Researcher: What surface does this 83-residue minibinder cover on its target, a nucleoside-diphosphate sugar epimerase from Paenibacillus?

Target: MKPEDKVNEIIVHMAHTHNQMAKILQAKRQVAVRMSQLVHAVPDELPQIEHISEVKVQSGQVTRCLIDYMVSIADLEDAMAEQLKLVLKDLQEPEEE

Starting binder: MREKEKRKKKKEERKERKIGLKEMREFYRAIRGNRRIIKEILKNPKDNWDDIVSGVDDLVKGIIKIHVAVEFLDAWQEVEEDE

The predicted pose of the binder on its target:
């Protein structure tokens, strides 16, 4: 297997990983937005204070989950950048054996 | 292989790798850009929910740009290999 084929395979896998990250991030964002909208829309129409409190707590948990996921994305981006750095070093090639 | 041809081949391979290097450097920069967006979003998470949501939008767009660029190259190659 040639090094160029390995590099292309790595880049394709990284692109697939980014697509999955984007899908998960979009889903978490949509949930967070829906929870925020629910918290803002509900207070005047519903007299059940305990349910509103639970919704506010769940909204905070969703926000924390989103933040934690973004931290995980940053860690993964660091690992990918490190791998790309090694690949870029190999592509510059030693001039002699 | 003669030494003259060896040197020409290495130069041509280096030129081809330069083209690939440019694309990989752009990919590397895009990855670093995504990390920078995350750092900005997380600077003041308590202060502004709207800033988090807007920053996530920017991050999603940056992440999708990476995927679309690579998928476009793959789709382009498939069309070119029409026998």
């Amino acid at each position: 297997m040639k090094p160029e084929d390995k590099v292309n395979e790595i880049i394709v896998h990284m692109a697939h990983t980014h697509n999955q990250m984007a899908k998960i991030l979009q889903a978490k964002r949509q949930v967070a937005v829906r929870m925020s909208q629910l918290v803002h829309a509900v207070p005047d129409e519903l007299p059940q204070i305990e349910h509103i409190s639970e919704v506010k707590v769940q909204s905070g948990q969703v926000t924390r989950c989103l933040i934690d996921y973004m931290v995980s994305i940053a860690d993964l981006e660091d690992a990918m950048a490190e791998q790309l750095k090694l690949v870029l070093k190999d592509l510059q090639e030693p001039e002699e054996e | 292989m003669r030494e003259k041809e060896k040197r020409k081949k290495k130069k041509e391979e280096r030129k081809e790798r330069k083209i690939g290097l440019k694309e990989m450097r752009e990919f590397y920069r895009a990855i670093r850009g995504n990390r920078r967006i995350i750092k900005e979003i997380l600077k003041n998470p308590k202060d502004n929910w709207d800033d988090i949501v807007s920053g996530v939008d920017d991050l999603v767009k940056g992440i999708i740009k990476i995927h679309v660029a690579v998928e476009f190259l793959d789709a382009w190659q498939e069309v070119e290999e029409d026998e």

Modeller: Its two helices cover a long, helical, largely hydrophobic face, dotted with polar and charged residues. All structures and binding effects here are computed, presumably reasonable estimates rather than measurements.

Researcher: Can you tell me whether editing the binder's Ile31 to Ser and Leu73 to Tyr improves affinity?

Modeller: No, predicted affinity drops. Ile31, on helix 1, rests against target His18 and Glu77, while Leu73 has no steady partner. The variant has no reliable placement, perhaps because small, polar serine leaves a gap.

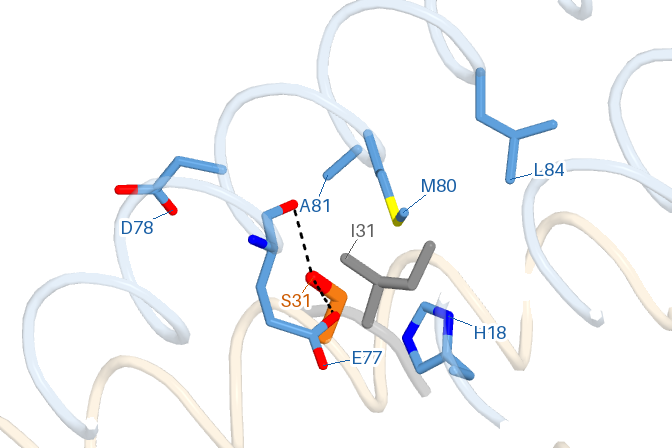
Ile31 to Ser near target His18 and Glu77, with the old side chain gray, the new orange and target residues blue. Only one of the repeated predictions is pictured each time, with dashes for its possible hydrogen bonds; the description keeps to bonds found in a majority of the models.

Researcher: Would you expect Tyr28 to Arg and Ile38 to Glu to help engagement?

Modeller: No, they should hinder it. Along helix 1, Tyr28 covers target Ala81 and Leu84, and Ile38 covers Met70, Ile73 and Ala74. No clear pose emerges; burying charges against these nonpolar patches is probably costly.

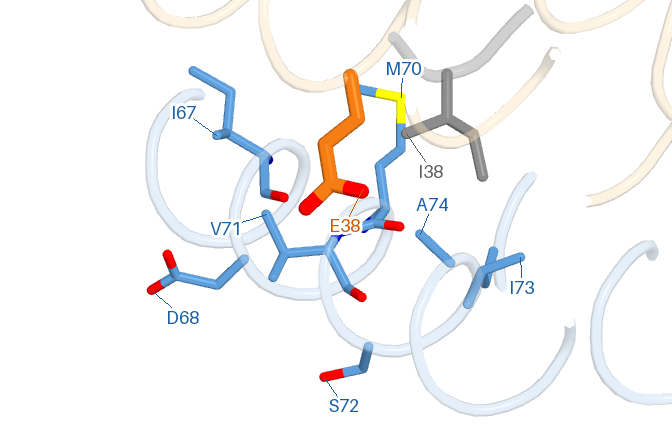
Ile38 to Glu, overlaid on the earlier pose, near target Met70, Ile73 and Ala74.

Researcher: Does Ile31 to Ser with Val56 to Ile leave binding unchanged?

Modeller: No, predicted binding goes down, with placement uncertain. Val56, on helix 2, nestles among target Leu25, Arg29, Leu66 and Met70. Isoleucine adds just one carbon, so the recurring serine is the likelier cause.

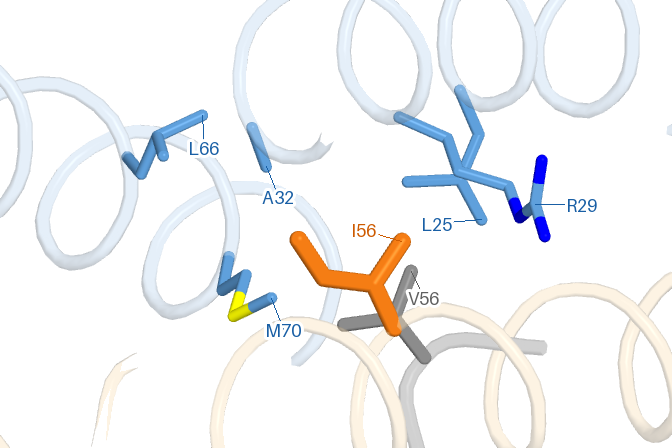
Val56 to Ile among target Leu25, Arg29, Leu66 and Met70.

Researcher: Does Tyr28 to Arg with Asp74 to Leu improve affinity?

Modeller: No, modelled affinity drops, without a dependable pose. Asp74 has no steady contact to lose. Both Arg28 variants fare worse, suggesting that target Ala81 and Leu84 prefer the ring.

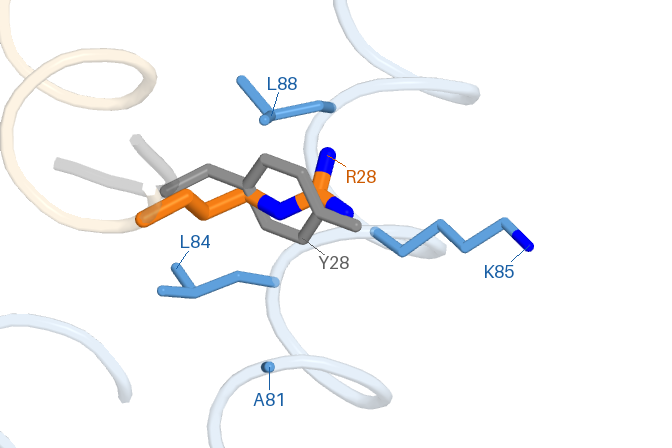
Tyr28 to Arg near target Ala81, Leu84 and Lys85.

Researcher: Should Asn34 to Lys and Ile66 to Leu help engagement?

Modeller: No, they are predicted to hinder it greatly. Asn34 hydrogen-bonds to target Glu77, and Ile66 touches target His18. Lysine complements the acid's charge but may be too long; without a credible pose, either edit could be responsible.

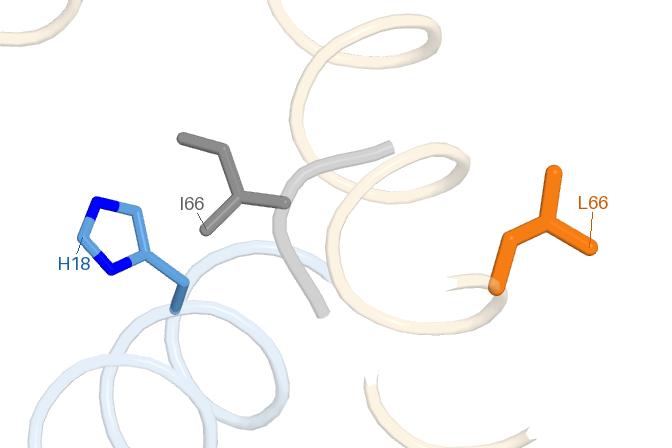
Ile66 to Leu, overlaid on the earlier pose, beside target His18.

Researcher: Is binding unchanged by Ile38 to Leu and Ile63 to Glu?

Modeller: No, computed binding falls, and the pose is unresolved. Leucine alters the branching against target Met70, Ile73 and Ala74. Glutamate brings charge where Ile63 meets target His18 and Ala22, plausibly the greater disruption.

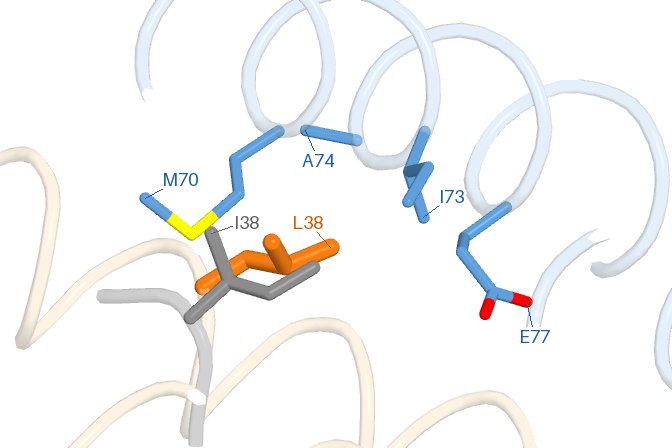
Ile38 to Leu near target Met70, Ile73 and Ala74.

Researcher: Do Met24 to Phe and Ile41 to Phe improve affinity?

Modeller: No, expected affinity drops. Met24 fits among target Val7, Ile11, Val87, Leu88 and Leu91, and Ile41 touches target Met70. Rigid rings may be too bulky, though their placement is unclear. The starting binder remains the working design.

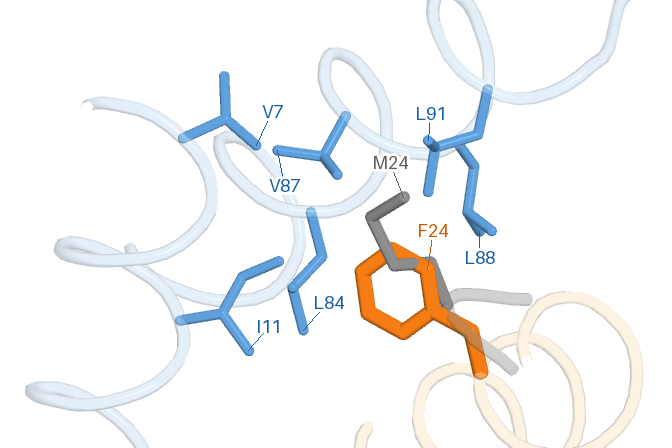
Met24 to Phe among target Val7, Ile11, Leu88 and Leu91.

Researcher: Would you expect Val53 to Ile and Val70 to Leu to help engagement?

Modeller: Yes, they should help. On helix 2, Ile53 keeps valine's contacts with target Arg29 and Val33, while Leu70 reaches beyond target Ala15 to Ile11 and Met14. Extra hydrophobic coverage may explain the gain, although the pose shifts and helix 1 loses some contacts. This becomes the working design.

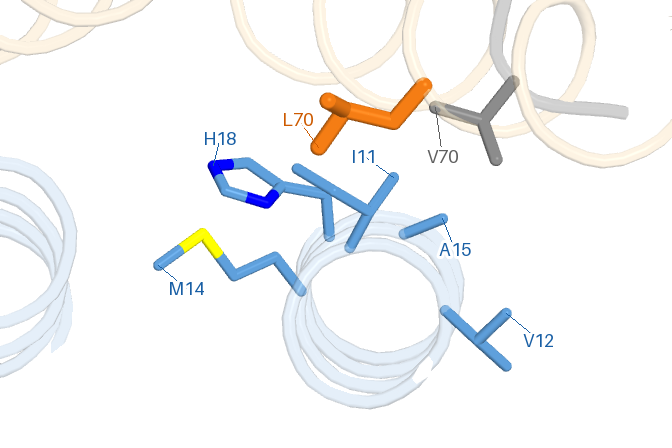
Val70 to Leu near target Ile11, Met14 and Ala15.

Researcher: Do Glu16 to Ile, Ile53 to Arg and Leu70 to Phe leave binding unchanged?

Modeller: No, predicted binding falls sharply, with no trustworthy pose. Removing Glu16 should ease repulsion from target Glu4, but arginine may repel target Arg29, and phenylalanine may overfill leucine's site.

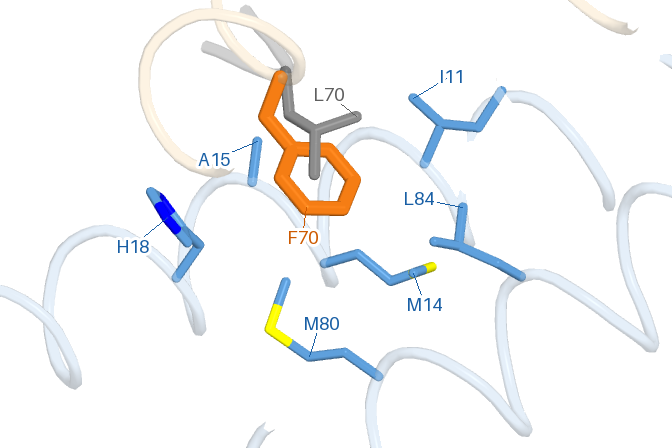
Leu70 to Phe near target Ile11, Met14, Ala15 and His18.

Researcher: Can you tell me whether Ile63 to Tyr, Ile66 to Pro and Gln77 to Arg improve affinity?

Modeller: No, predicted affinity drops. Ile63 sits against target His18, Met21, Ala22 and Ile73, Ile66 also meets target His18, and Gln77 just brushes target Asn8. The variant cannot be placed reliably; proline may distort helix 2, and tyrosine may crowd its neighbours.

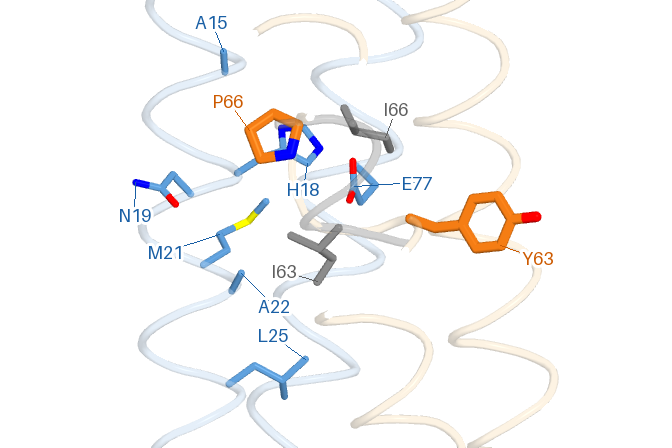
Ile63 to Tyr and Ile66 to Pro near target His18, Met21 and Ala22.

Researcher: Would you expect Glu23 to Ile and Phe27 to Leu to help engagement?

Modeller: Yes, they are predicted to help, and both join the working design. Their own contacts don't explain it: before and after, position 23 has no steady partner and 27 only grazes target Leu84. Elsewhere, binder Arg14 gains a salt bridge to target Glu93, and binder Arg17 a hydrogen bond to target Leu91's backbone.

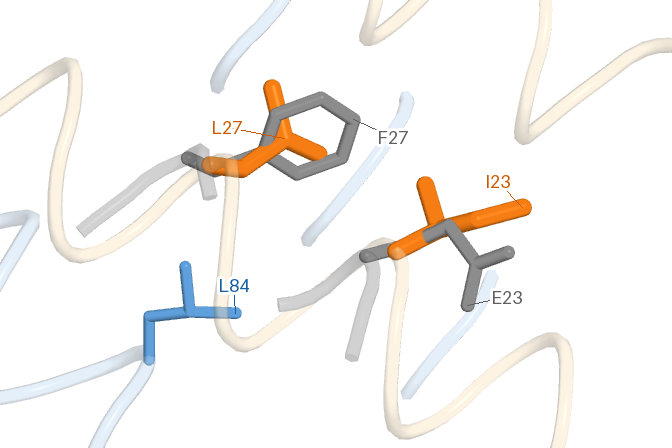
Phe27 to Leu and Glu23 to Ile, shown with target Leu84.

Researcher: Do Arg25 to Pro, Leu59 to Val and Leu70 to Met leave binding unchanged?

Modeller: No, modelled binding falls steeply. Pro25 still touches target Leu88 but probably strains helix 1. The shorter Val59 keeps target Leu25 and loses Met70, while the new methionine trades target His18 for Ile11. Binder Arg14's salt bridge also disappears, and no single edit can be blamed.

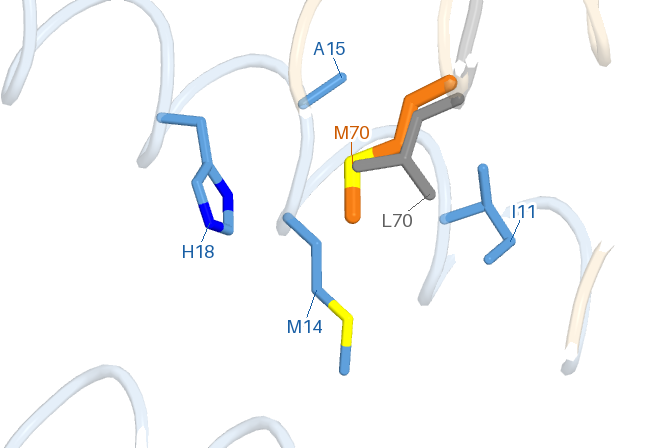
Leu70 to Met near target Ile11, Met14, Ala15 and His18.

Researcher: Do Arg35 to Met and Trp49 to Ile improve affinity?

Modeller: Yes, computed affinity improves, and both enter the working design. Met35 gives up arginine's salt bridge to target Asp78 but lies against Glu77 and Asp78, while binder Arg32 takes over the bridge. On helix 2, Ile49 keeps target Ala32 and Ser36 and exchanges Thr63 for Met35 and Val62. The smaller side chain may allow a closer fit, since binder Asp50 now hydrogen-bonds to target Ser36 and His40.

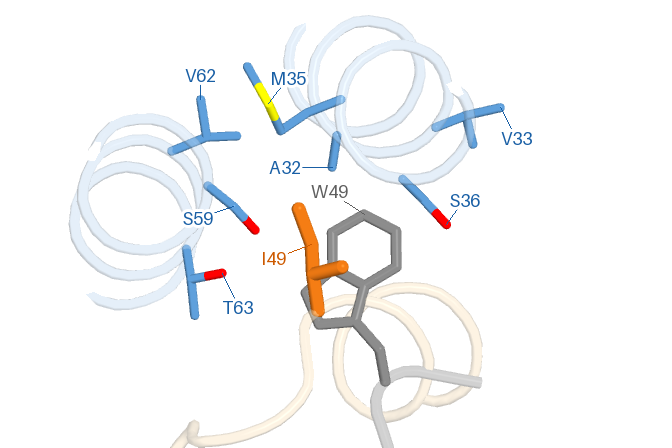
Trp49 to Ile near target Ala32, Met35, Ser36 and Val62.

Researcher: Should Val56 to Ile and Ile63 to Leu help engagement?

Modeller: No, predicted engagement seems unaffected, so neither is kept. Ile56 retains all of valine's partners, and Leu63 holds target Met21, Ala22 and Ile73 while losing His18. Both sites appear to tolerate a similar hydrophobic side chain.

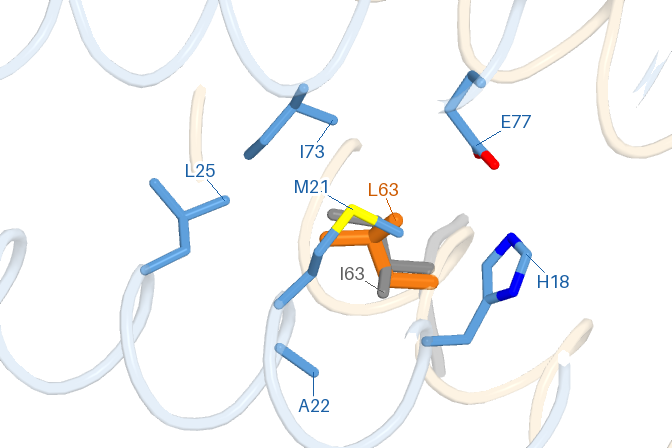
Ile63 to Leu near target His18, Met21, Ala22 and Ile73.

Researcher: Do Met35 to Ala and Leu59 to Asp leave binding unchanged?

Modeller: Yes, expected binding is about the same, and the working design stays. Ala35 only skims the acids that methionine covered, and Asp59 keeps leucine's contacts with target Leu25 and Met70. The contacts don't explain why charge is tolerated there, though binder Tyr28 gaining target Leu84 and Lys85 might offset a cost.

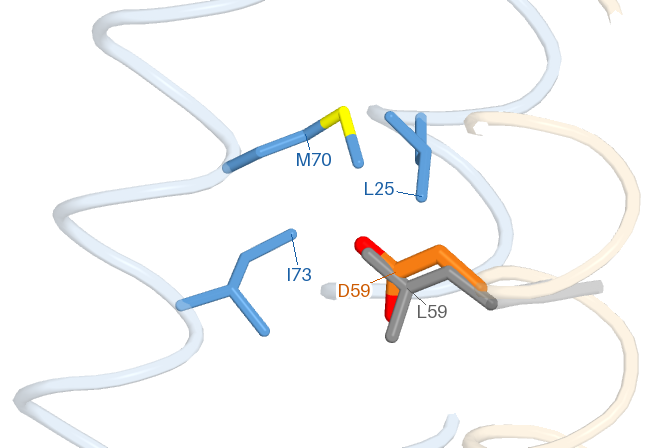
Leu59 to Asp near target Leu25, Met70 and Ile73.

Researcher: Can you tell me whether Arg25 to Tyr, Ile52 to Tyr and His67 to Gln improve affinity?

Modeller: Yes, predicted affinity improves, and all three are kept. Tyr25 touches target Leu88 more lightly than arginine, and Tyr52 keeps target Ile67 while swapping Leu66 for Thr63. Gln67 replaces histidine's contacts with target Ala15, His18 and Asn19 with a hydrogen bond to Asn19. That pairing of amides may help, but the edits' effects cannot be separated.

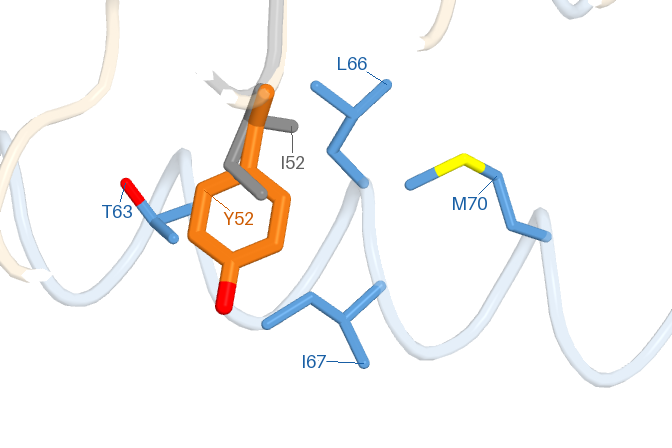
Ile52 to Tyr near target Thr63, Leu66, Ile67 and Met70.

Researcher: Which design is best overall?

Modeller: This last variant, which has a confidently modelled interface and is predicted to bind far better than the starting binder.

Final binder: MREKEKRKKKKEERKERKIGLKIMYELYRAIRGNMRIIKEILKNPKDNIDDYISGVDDLVKGIIKIQVALEFLDAWQEVEEDE

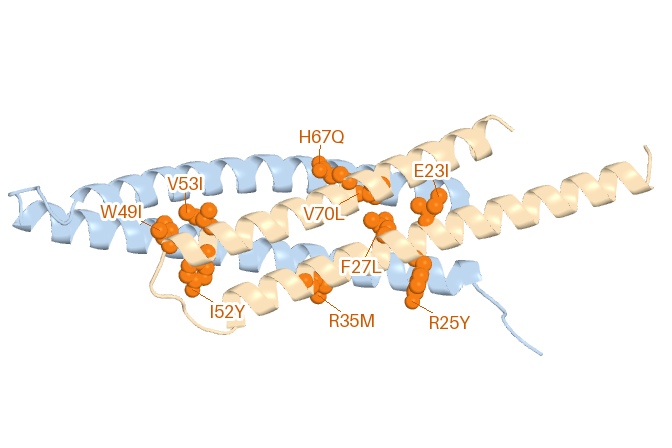
The final complex, with the target pale blue, the binder pale orange and side chains that differ from the start as orange spheres.

Researcher: What does this target want from a binder?

Modeller: The predictions favor a largely hydrophobic stripe on each binder helix: Met24, Tyr28, Ile31, Ile38 and Ile41 on the first, and Ile49, Ile53, Val56, Ile63, Ile66 and Leu70 on the second. Medium-sized nonpolar side chains suit most sites, with tyrosine fitting at 28 and 52. Around them, binder Arg32 pairs with target Asp78 and Glu82, Asn34 with target Glu77, Asp50 with target Ser36 and His40, Asp57 with target Arg29, and Gln67 with target Asn19.

Because the edits come in groups, what to avoid is an inference: proline within either helix, serine at 31, lysine at 34, bulky rings at 24, 41, 63 or 70, and charge at 28, 38, 53 or 63.